Designing a minibinder against a RimI-like enzyme from Labedella

A phenylalanine on one of the target's helices lay at the heart of the site, surrounded by nonpolar side chains of the starting binder. The target was a ribosomal protein S18 acetylase RimI-like enzyme from Labedella, and the binder was an 82-residue minibinder with four helices.

Target sequence: MVDGGSVDLVIRPLRGGDADALALVHVTSWRETYAGLVPEEMYGDEALEQRRAFWTQAVARSLTGEIRSTVRVAELDGRIVGFASAGPSRPGVQKRATELSMIYTLAEVHGRGIGDALLDAVLGDGPAQLWVAEQNPRARRFYARHGFTWDGTRKLDEHIADLAEVLLVR

Starting binder sequence: QEEIFPFLTEEELEEFFKKGEDDMKKLKEFFRKFRESGEKNPKEIFKDFKEILKKNKIKFSPFFWMELMSLFLRFVLLLLSR

Predicted complex (target, then binder):
């Protein structure tokens, strides 16, 4: 079958007008992952509106150069189905200058290498860092495929005790 | 995997860490007390979390809201993993 109206998946830079679609992908990915585990409020209408507000500002700032973040968008048949973002590493622990901040794809595009393509698009082959929950083996395997390894840095919060994140670097 | 810092201006970043230190201390105390209470129902935890935010007049930029939801998510997932 010829995919007449759309070609293959496209990875592209951020555009004006993307905010609503990015917010929808963002909250939908949360719903796909956490429905049944966390309250609906975390991925329902209120959460969508808050992500719209976030993305409205983030998109405007990225396009005007007000901030130094990079956002890449994955499209399937003209619809946004995923995104990733990266930028300067957070203050405090900067083992690399660049930090991956977000990466999300809708379940419908899993298994097509879209997450891999998005990560490559925002980071290239260059050095980078990211924080990931210590007890998230799926995410850690994904990042390992891209050359990330734990450097021994762990962030603990004594008041919340078992919330540990590890710093992955390449 | 959800970091908002690349989307903040320098002034917002400084304000976030300055104000966030006090607000985050209150939120961490909430999570500690809630963990000690033995409650594991995510809906009840989230209800109380929202009430604490309101009572302490913790204001939300869209960026700060996302950080709070990420922290809450990690807390809930940790409780459920036990």
């Amino acid at each position: 079958m010829v995919d007449g109206g759309s070609v293959d998946l496209v990875i592209r830079p951020l555009r004006g007008g993307d905010a609503d679609a990015l917010a929808l992908v963002h909250v939908t990915s949360w719903r796909e992952t956490y429905a049944g585990l966390v309250p609906e409020e975390m991925y329902g209408d209120e959460a969508l509106e808050q992500r719209r507000a976030f993305w409205t500002q983030a998109v405007a700032r990225s396009l005007t150069g007000e901030i130094r973040s990079t956002v890449r968008v994955a499209e399937l048949d003209g619809r946004i189905v995923g995104f990733a973002s990266a930028g300067p590493s957070r203050p405090g622990v900067q083992k690399r200058a660049t930090e991956l901040s977000m990466i999300y794809t809708l379940a419908e595009v899993h298994g097509r290498g879209i997450g891999d393509a998005l990560l490559d698009a925002v980071l290239g082959d260059g050095p980078a860092q990211l924080w990931v929950a210590e007890q998230n083996p799926r995410a850690r395997r994904f990042y390992a495929r891209h050359g990330f390894t734990w450097d021994g840095t762990r962030k603990l919060d004594e008041h919340i005790a078992d919330l540990a994140e590890v710093l992955l670097v390449r | 995997q959800e970091e908002i810092f690349p989307f903040l201006t320098e002034e917002e970043l400084e304000e976030f860490f300055k104000k966030g230190e006090d607000d985050m201390k209150k939120l961490k105390e909430f999570f500690r007390k809630f963990r000690e209470s033995g409650e594991k129902n995510p809906k009840e935890i989230f209800k109380d979390f929202k009430e604490i935010l309101k009572k302490n007049k913790i204001k939300f930029s869209p960026f700060f809201w996302m950080e709070l939801m990420s922290l809450f998510l990690r807390f809930v997932l940790l409780l459920l993993s036990r």

That phenylalanine, target Phe54, met the binder's first and fourth helices. Each mutant was made from the best design at the time, called the baseline, and compared with it. All structures, and all gains, losses and ties, were computed rather than measured.

1. Phe75Leu and Leu77Ile changed the binder's fourth helix, where Phe75 had rested on target Ile160 and Leu77 on target Tyr34. Predicted engagement of the target waned sharply, and the pair was dropped. The mutant could not be placed reliably on the target. Both replacements stayed hydrophobic, so size or shape probably mattered, though neither could be blamed individually.

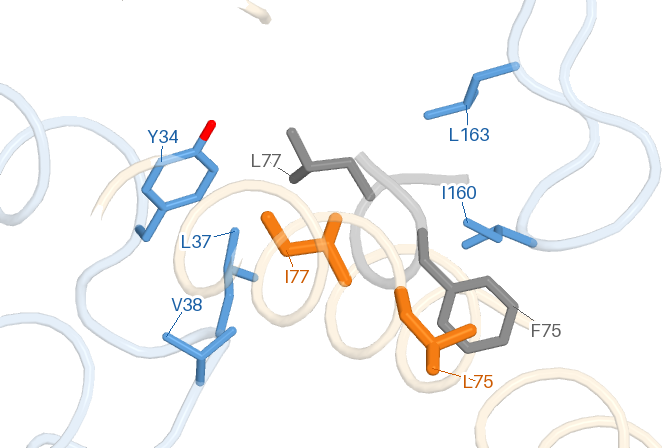
Binder replacements Phe75Leu and Leu77Ile near target Tyr34 and Ile160, with old side chains gray, new ones orange and target residues blue. The close-ups each come from a single predicted structure, whose polar contacts are dashed; only those that persist from model to model count as bonds in the text.

2. Phe46Asn replaced a ring on the binder's third helix that had lain against target Pro39, Glu41 and Met42. The replacement was predicted to strongly disfavor binding and was not kept. No dependable bound arrangement emerged. A small polar amide was presumably a poor substitute for a broad ring covering proline and methionine.

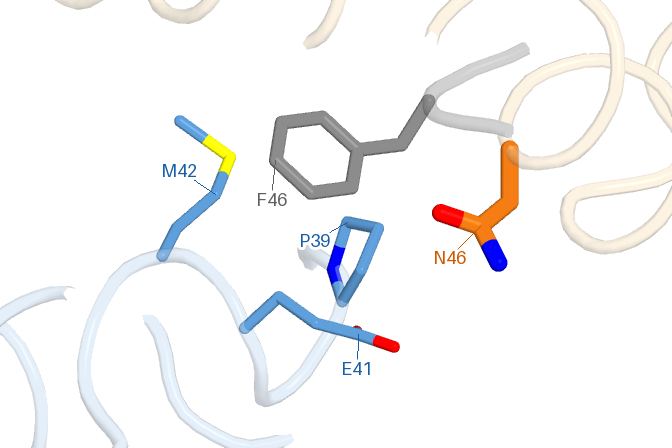
Binder Phe46Asn, laid onto the baseline pose, with target Pro39, Glu41 and Met42.

3. Leu8His altered the loop after the binder's first helix, where the leucine had only grazed target Arg61 and Ile67. The mutant's computed affinity came out far behind the baseline, which stayed in place. Its position on the target was uncertain, and such light original contacts did not explain the loss. The leucine may have supported the binder's own fold.

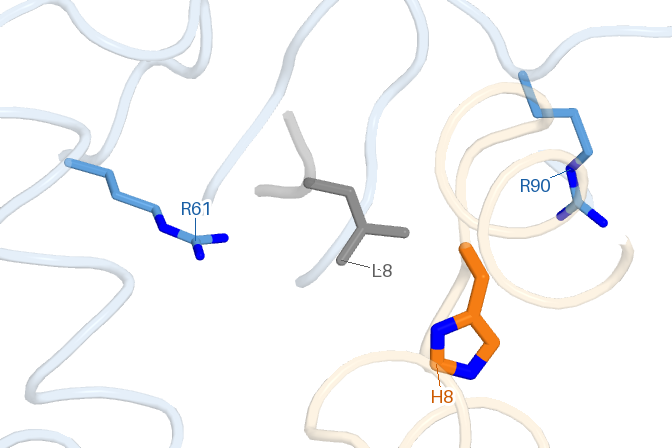
Binder Leu8His, laid onto the baseline pose, with target Arg61 and Arg90.

4. Arg74Ser shortened a side chain on the binder's fourth helix that had leaned on target Leu163 and formed a salt bridge with target Glu165. In the prediction, the mutant greatly underperformed the baseline and was set aside. It yielded no trustworthy complex. Serine offered neither arginine's positive charge nor its long nonpolar stem, and either loss could have mattered.

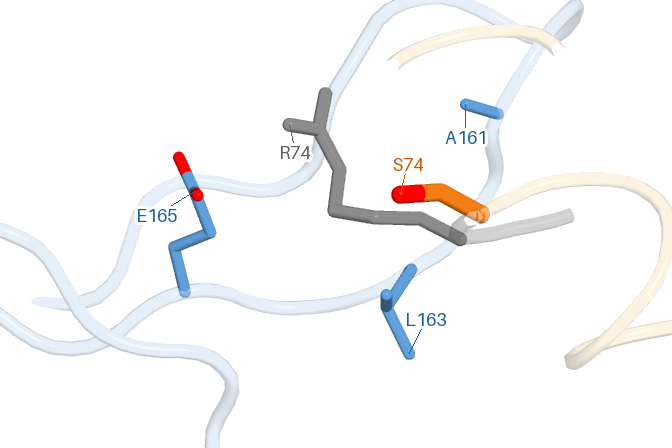
Binder Arg74Ser with target Ala161, Leu163 and Glu165.

5. Pro42Ser and Phe72Leu came together. Binder Pro42, in the third helix, had touched target Pro39, while binder Phe72, in the fourth, had touched target Met42. The pair pushed predicted binding downward and was not adopted. Both new residues kept those partners, but binder Ile4 lost its contact with target Phe54. That distant change hinted at a shift in how the binder sat, without showing that either replacement was harmful alone.

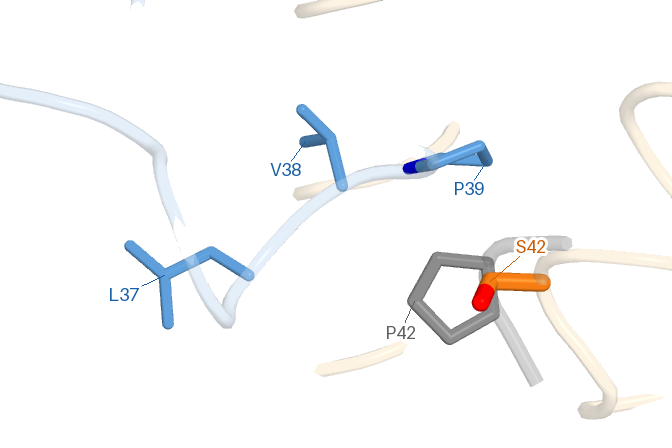
Binder Pro42Ser with target Leu37, Val38 and Pro39.

6. Phe7Asn changed the binder's first helix. The ring had nestled among target Phe54, Trp55, Ala58, Ile67, Ser69, Val71 and Ser85, and the residue's backbone had hydrogen-bonded to target Arg61. Modelled engagement fell steeply, leaving the baseline as it was. No convincing placement was found. Asparagine probably left this largely hydrophobic pocket underfilled, and burying an amide without hydrogen-bond partners is costly.

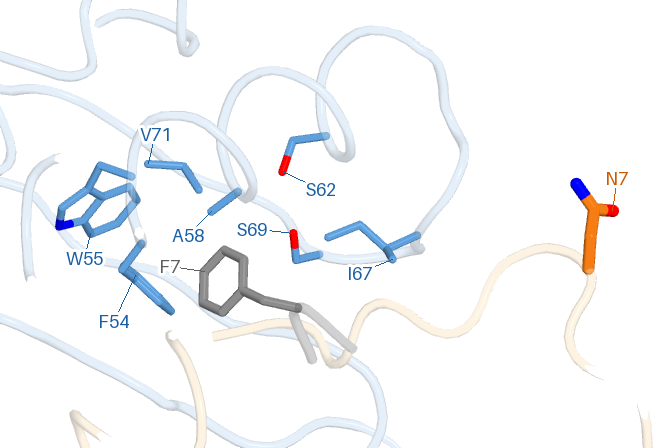
Binder Phe7Asn, laid onto the baseline pose, with target Phe54, Trp55, Ala58, Ile67 and Val71.

7. Leu13Phe enlarged a residue on the binder's second helix that had sat against target Pro91. The replacement was expected to disfavor binding heavily and was discarded. The bound geometry was unresolved. A rigid, bulkier ring may have crowded either the target's proline or the binder's own neighboring side chains.

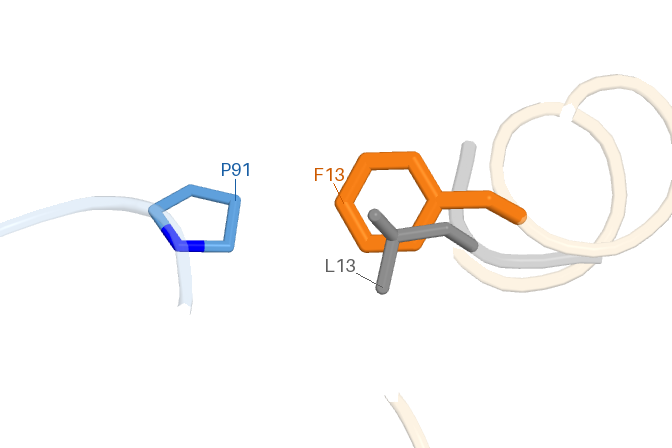
Binder Leu13Phe with target Pro91.

8. Glu12Lys reversed a charge on the binder's second helix, where the glutamate had made a salt bridge with target Arg61. Set against the baseline, predicted affinity came out far behind, so the glutamate stayed. Although the mutant had no reliable placement, a likely cause was the exchange of an attractive pair for neighboring positive charges.

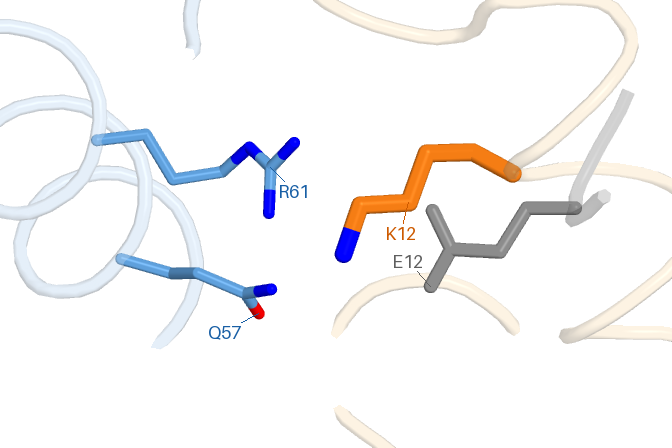
Binder Glu12Lys with target Gln57 and Arg61.

9. Glu2Ser and Trp65Thr trimmed two binder side chains. Glu2, near the amino terminus, had hydrogen-bonded to target His26, Trp30 and Tyr104 and formed a salt bridge with target Arg51. Trp65, in the fourth helix, had covered target Ala47, Gln50 and Arg51. The mutant was predicted to perform much like the baseline, which was retained. Binder Ser2 only brushed target Arg90 and Ser101, and binder Thr65 still met target Gln50. Binder Gln1 gained contacts with target Ser101, Trp131 and Glu165, while binder Glu3 lost both its salt bridge to target Arg90 and its unfavorable closeness to target Glu99. Rearrangement of the terminus may have offset the losses.

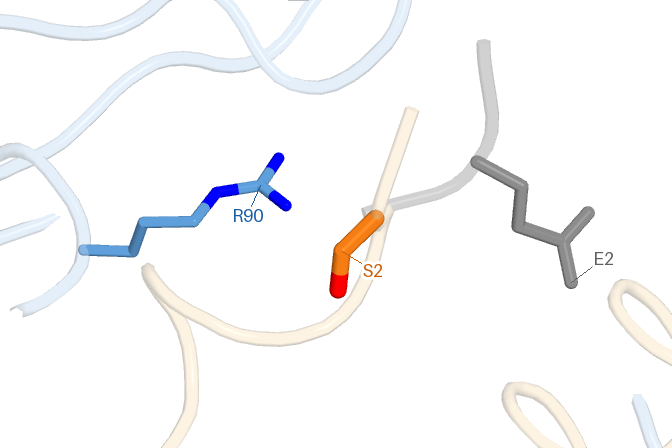
Binder Glu2Ser with target Arg90, the baseline binder laid onto the mutant's pose.

10. Arg74Phe and Ser81Ala both fell in the binder's fourth helix. Arg74 had engaged target Leu163 and Glu165, whereas Ser81 had scarcely reached target Gln135. Together they drove predicted binding far downward, and neither was kept. No credible complex resulted. Their effects could not be separated, but the result agreed with Arg74Ser in suggesting a need for a long, positively charged side chain.

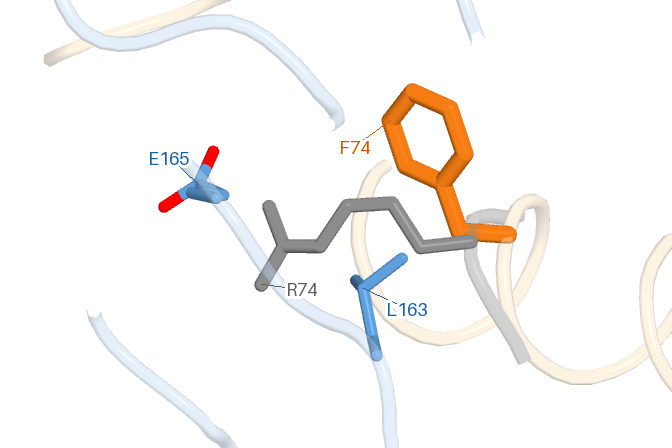
Binder Arg74Phe with target Leu163 and Glu165.

11. Phe5Ser and Leu13Ala removed bulk from the binder's first and second helices, where Phe5 had lain on target Arg90 and Leu13 on target Pro91. Computed engagement waned severely, and the starting design remained the baseline. The mutant's placement was too uncertain to read contacts from. Lost packing over this stretch of the target was a plausible cause, with the share of each replacement unknown.

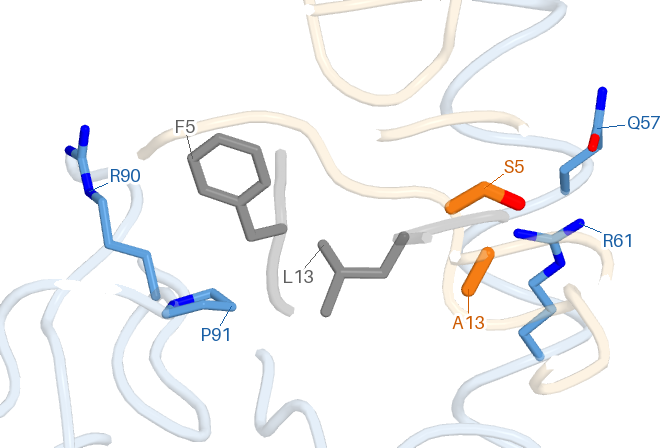
Binder Phe5Ser and Leu13Ala, laid onto the baseline pose, with target Gln57, Arg61, Arg90 and Pro91.

12. Pro42Ser was paired with Leu80Lys. Binder Pro42 had touched target Pro39, and binder Leu80, late in the fourth helix, had touched Leu37 in the same target loop. The combination was predicted to favor binding and became the baseline. Both positions kept their partners. Binder Lys50 gained a salt bridge with target Glu46 and binder Leu77 reached target Leu37, while binder Glu2 lost its hydrogen bond to target Trp30. Lysine's stem could plausibly cover a leucine while leaving its charge in water, but the gain belonged to the pair.

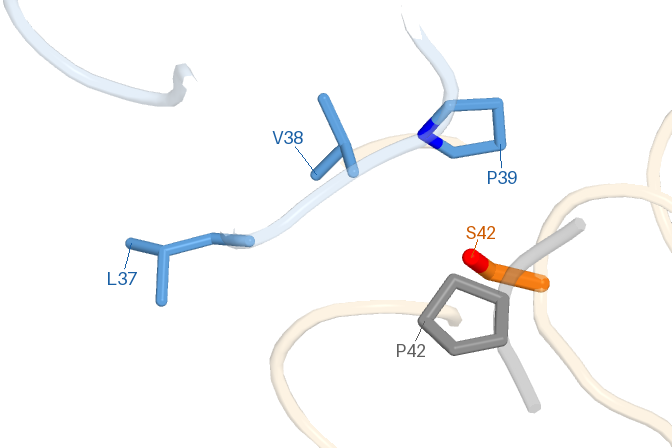
Binder Pro42Ser beside target Leu37, Val38 and Pro39.

13. Glu3Asn and Met66His changed the binder's first and fourth helices. Glu3 had formed a salt bridge with target Arg90 and a backbone hydrogen bond with target Ser101, but lay near the like charges of target Glu99 and Glu165. Binder Met66 had rested on target Arg51 and Phe54. Expected affinity came out behind the baseline, and the pair was dropped. Binder Asn3 kept the backbone bond and hydrogen-bonded to target Glu99, and binder His66 kept methionine's partners. However, binder Phe7 lost target Trp55, and the salt bridges to target Arg90 and Glu46 disappeared. Those losses, or a more polar residue against target Phe54, may have outweighed the relief of charge repulsion.

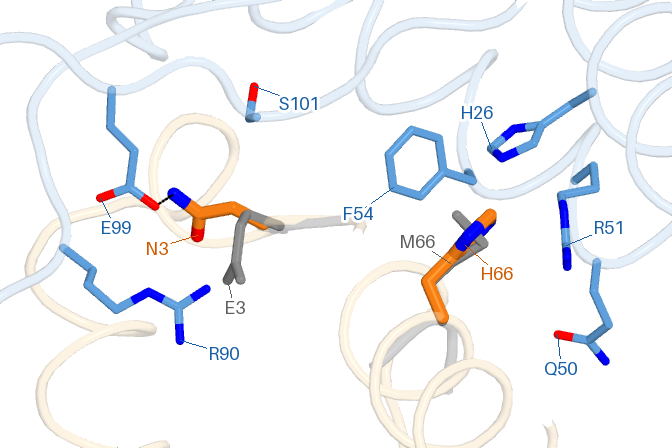
Binder Glu3Asn and Met66His with target Arg51, Phe54, Arg90, Glu99 and Ser101.

14. Glu67Phe replaced a residue on the binder's fourth helix that had made no consistent contact with the target. The mutant outperformed the baseline in the prediction and took its place. The new ring lay against target His159. Binder Glu3 was no longer close to target Glu99, although binder Lys50 lost its bridge to target Glu46 and binder Leu78 lost target Leu163. The benefit probably came from added packing, or from removing a negative charge near the acidic target loop carrying Asp157, Glu158 and Asp162.

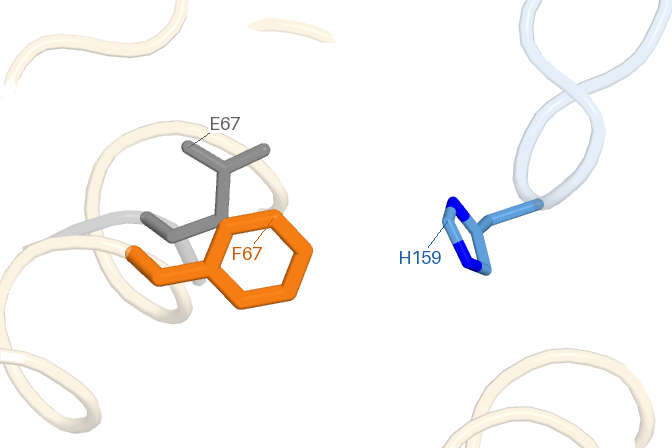
Binder Glu67Phe with target His159.

15. Glu3Ile and Pro6Ala altered the binder's first helix. In this baseline, Glu3 had hydrogen-bonded to target His26 and Tyr104 and touched target Met102, while Pro6 had met target Ala86, Gly87 and Ser101. The pair pushed predicted binding upward and was carried forward. Binder Ile3 settled against target Phe54, Trp55 and Met102, and the backbone of binder Ala6 hydrogen-bonded to target Ser69. Binder Gln1 and Glu2 gained backbone hydrogen bonds with target Trp131 and Ser101, respectively. Binder Phe63 reached target Ala58, while binder Ile4 left target Phe54 and binder Phe7 left target Ser69 and Ser85. Isoleucine likely suited the hydrophobic pocket, and removing proline may have let the backbone adjust, though neither was tested alone.

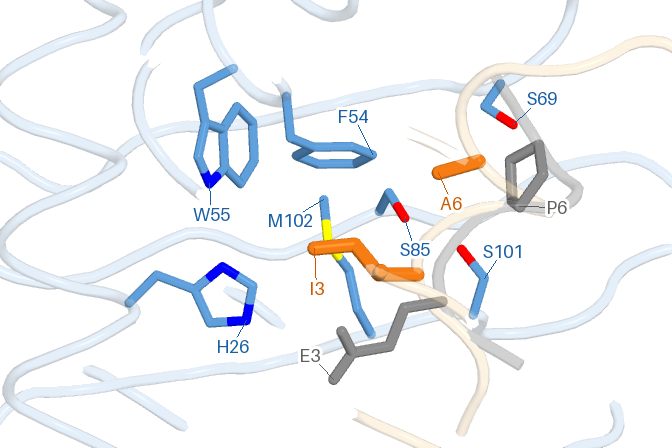
Binder Glu3Ile and Pro6Ala with target Phe54, Trp55, Ser69, Ser101 and Met102.

16. Phe46Tyr and Phe72Leu changed two binder rings that had both touched target Met42, with Phe46 also covering target Pro39 and Glu41. Predicted engagement intensified, and this mutant became the baseline. The new residues kept those partners, binder Lys50 regained its salt bridge with target Glu46, and binder Leu73 reached target Val38. Unlike asparagine, tyrosine preserved the ring, which probably maintained the packing. Phe72Leu had also appeared in the losing fifth mutant, so its own contribution remained unclear.

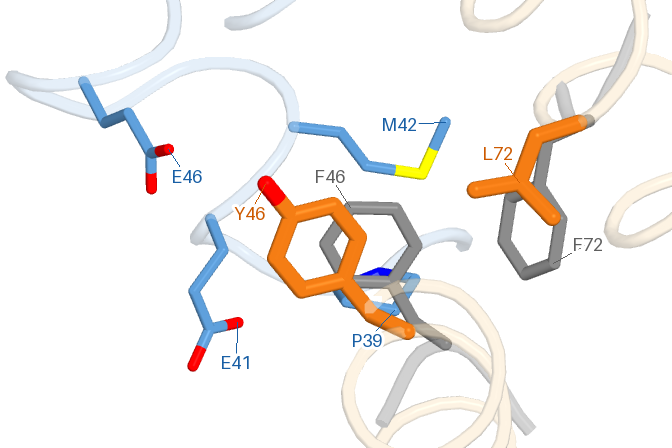
Binder Phe46Tyr and Phe72Leu with target Pro39, Glu41, Met42 and Glu46.

17. Gln1Ser and Arg74Lys were combined. Binder Gln1 had touched target Ser101 and hydrogen-bonded with target Met102, Ile103, Trp131, Tyr143 and Glu165. Binder Arg74 had leaned on target Leu163, with its salt bridge by now directed to target Asp157. The pair had a roughly neutral influence on predicted binding and was not adopted. Binder Lys74 kept both of arginine's contacts, consistent with a need for length and positive charge. Binder Ser1 merely skimmed target Arg90, and binder Glu2 lost its backbone bond to target Ser101, suggesting that the terminal hydrogen bonds contributed less than their appearance implied.

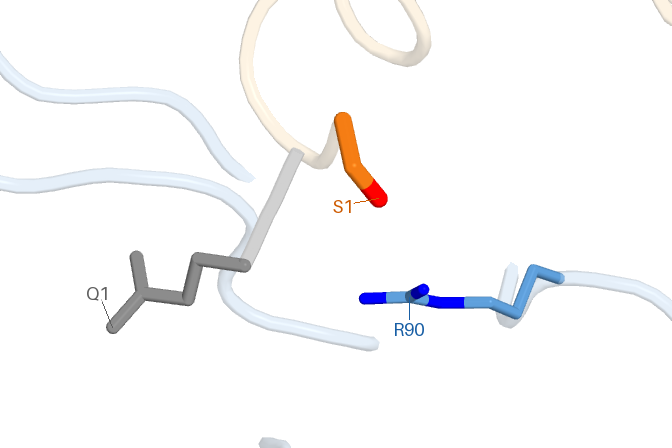
Binder Gln1Ser with target Arg90, the baseline binder laid onto the mutant's pose.

The best design overall was the sixteenth mutant, carrying Glu3Ile, Pro6Ala, Pro42Ser, Phe46Tyr, Glu67Phe, Phe72Leu and Leu80Lys. It was predicted to bind far better than the starting design, with a confidently modelled interface.

Final binder sequence: QEIIFAFLTEEELEEFFKKGEDDMKKLKEFFRKFRESGEKNSKEIYKDFKEILKKNKIKFSPFFWMFLMSLLLRFVLLLKSR

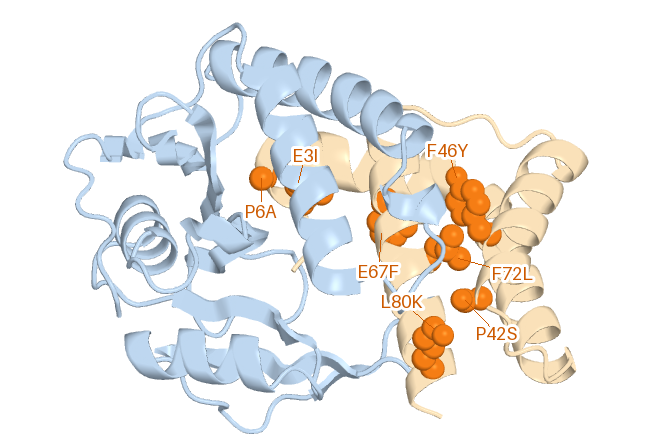
The whole final complex, with the target pale blue, the binder pale orange and side chains that differ from the start shown as orange spheres.

The predictions favored a binder that filled the hydrophobic pocket around target Phe54, Trp55 and Met102, using Phe7 and, alongside Ala6, Ile3. They favored an aromatic ring at binder position 46 over target Pro39 and Met42, and nonpolar fourth-helix side chains along target Tyr34, Val38 and Ile160. Phenylalanine was preferred to glutamate at binder position 67, although its contact with target His159 did not persist in the final model. The preferred charges were a negative one at binder position 12, facing target Arg61, and a long positive side chain at binder position 74, near target Asp157 or Glu165.

The predictions argued against small polar residues at binder positions 7, 46 and 74, a reversed charge at 12, histidine at 8 and phenylalanine at 13. Paired replacements also gave reason for caution with binder Phe5, Met66, Phe75 and Leu77. Binder positions 1, 2 and 65 looked more forgiving in the combinations tried, despite their extensive modelled contacts.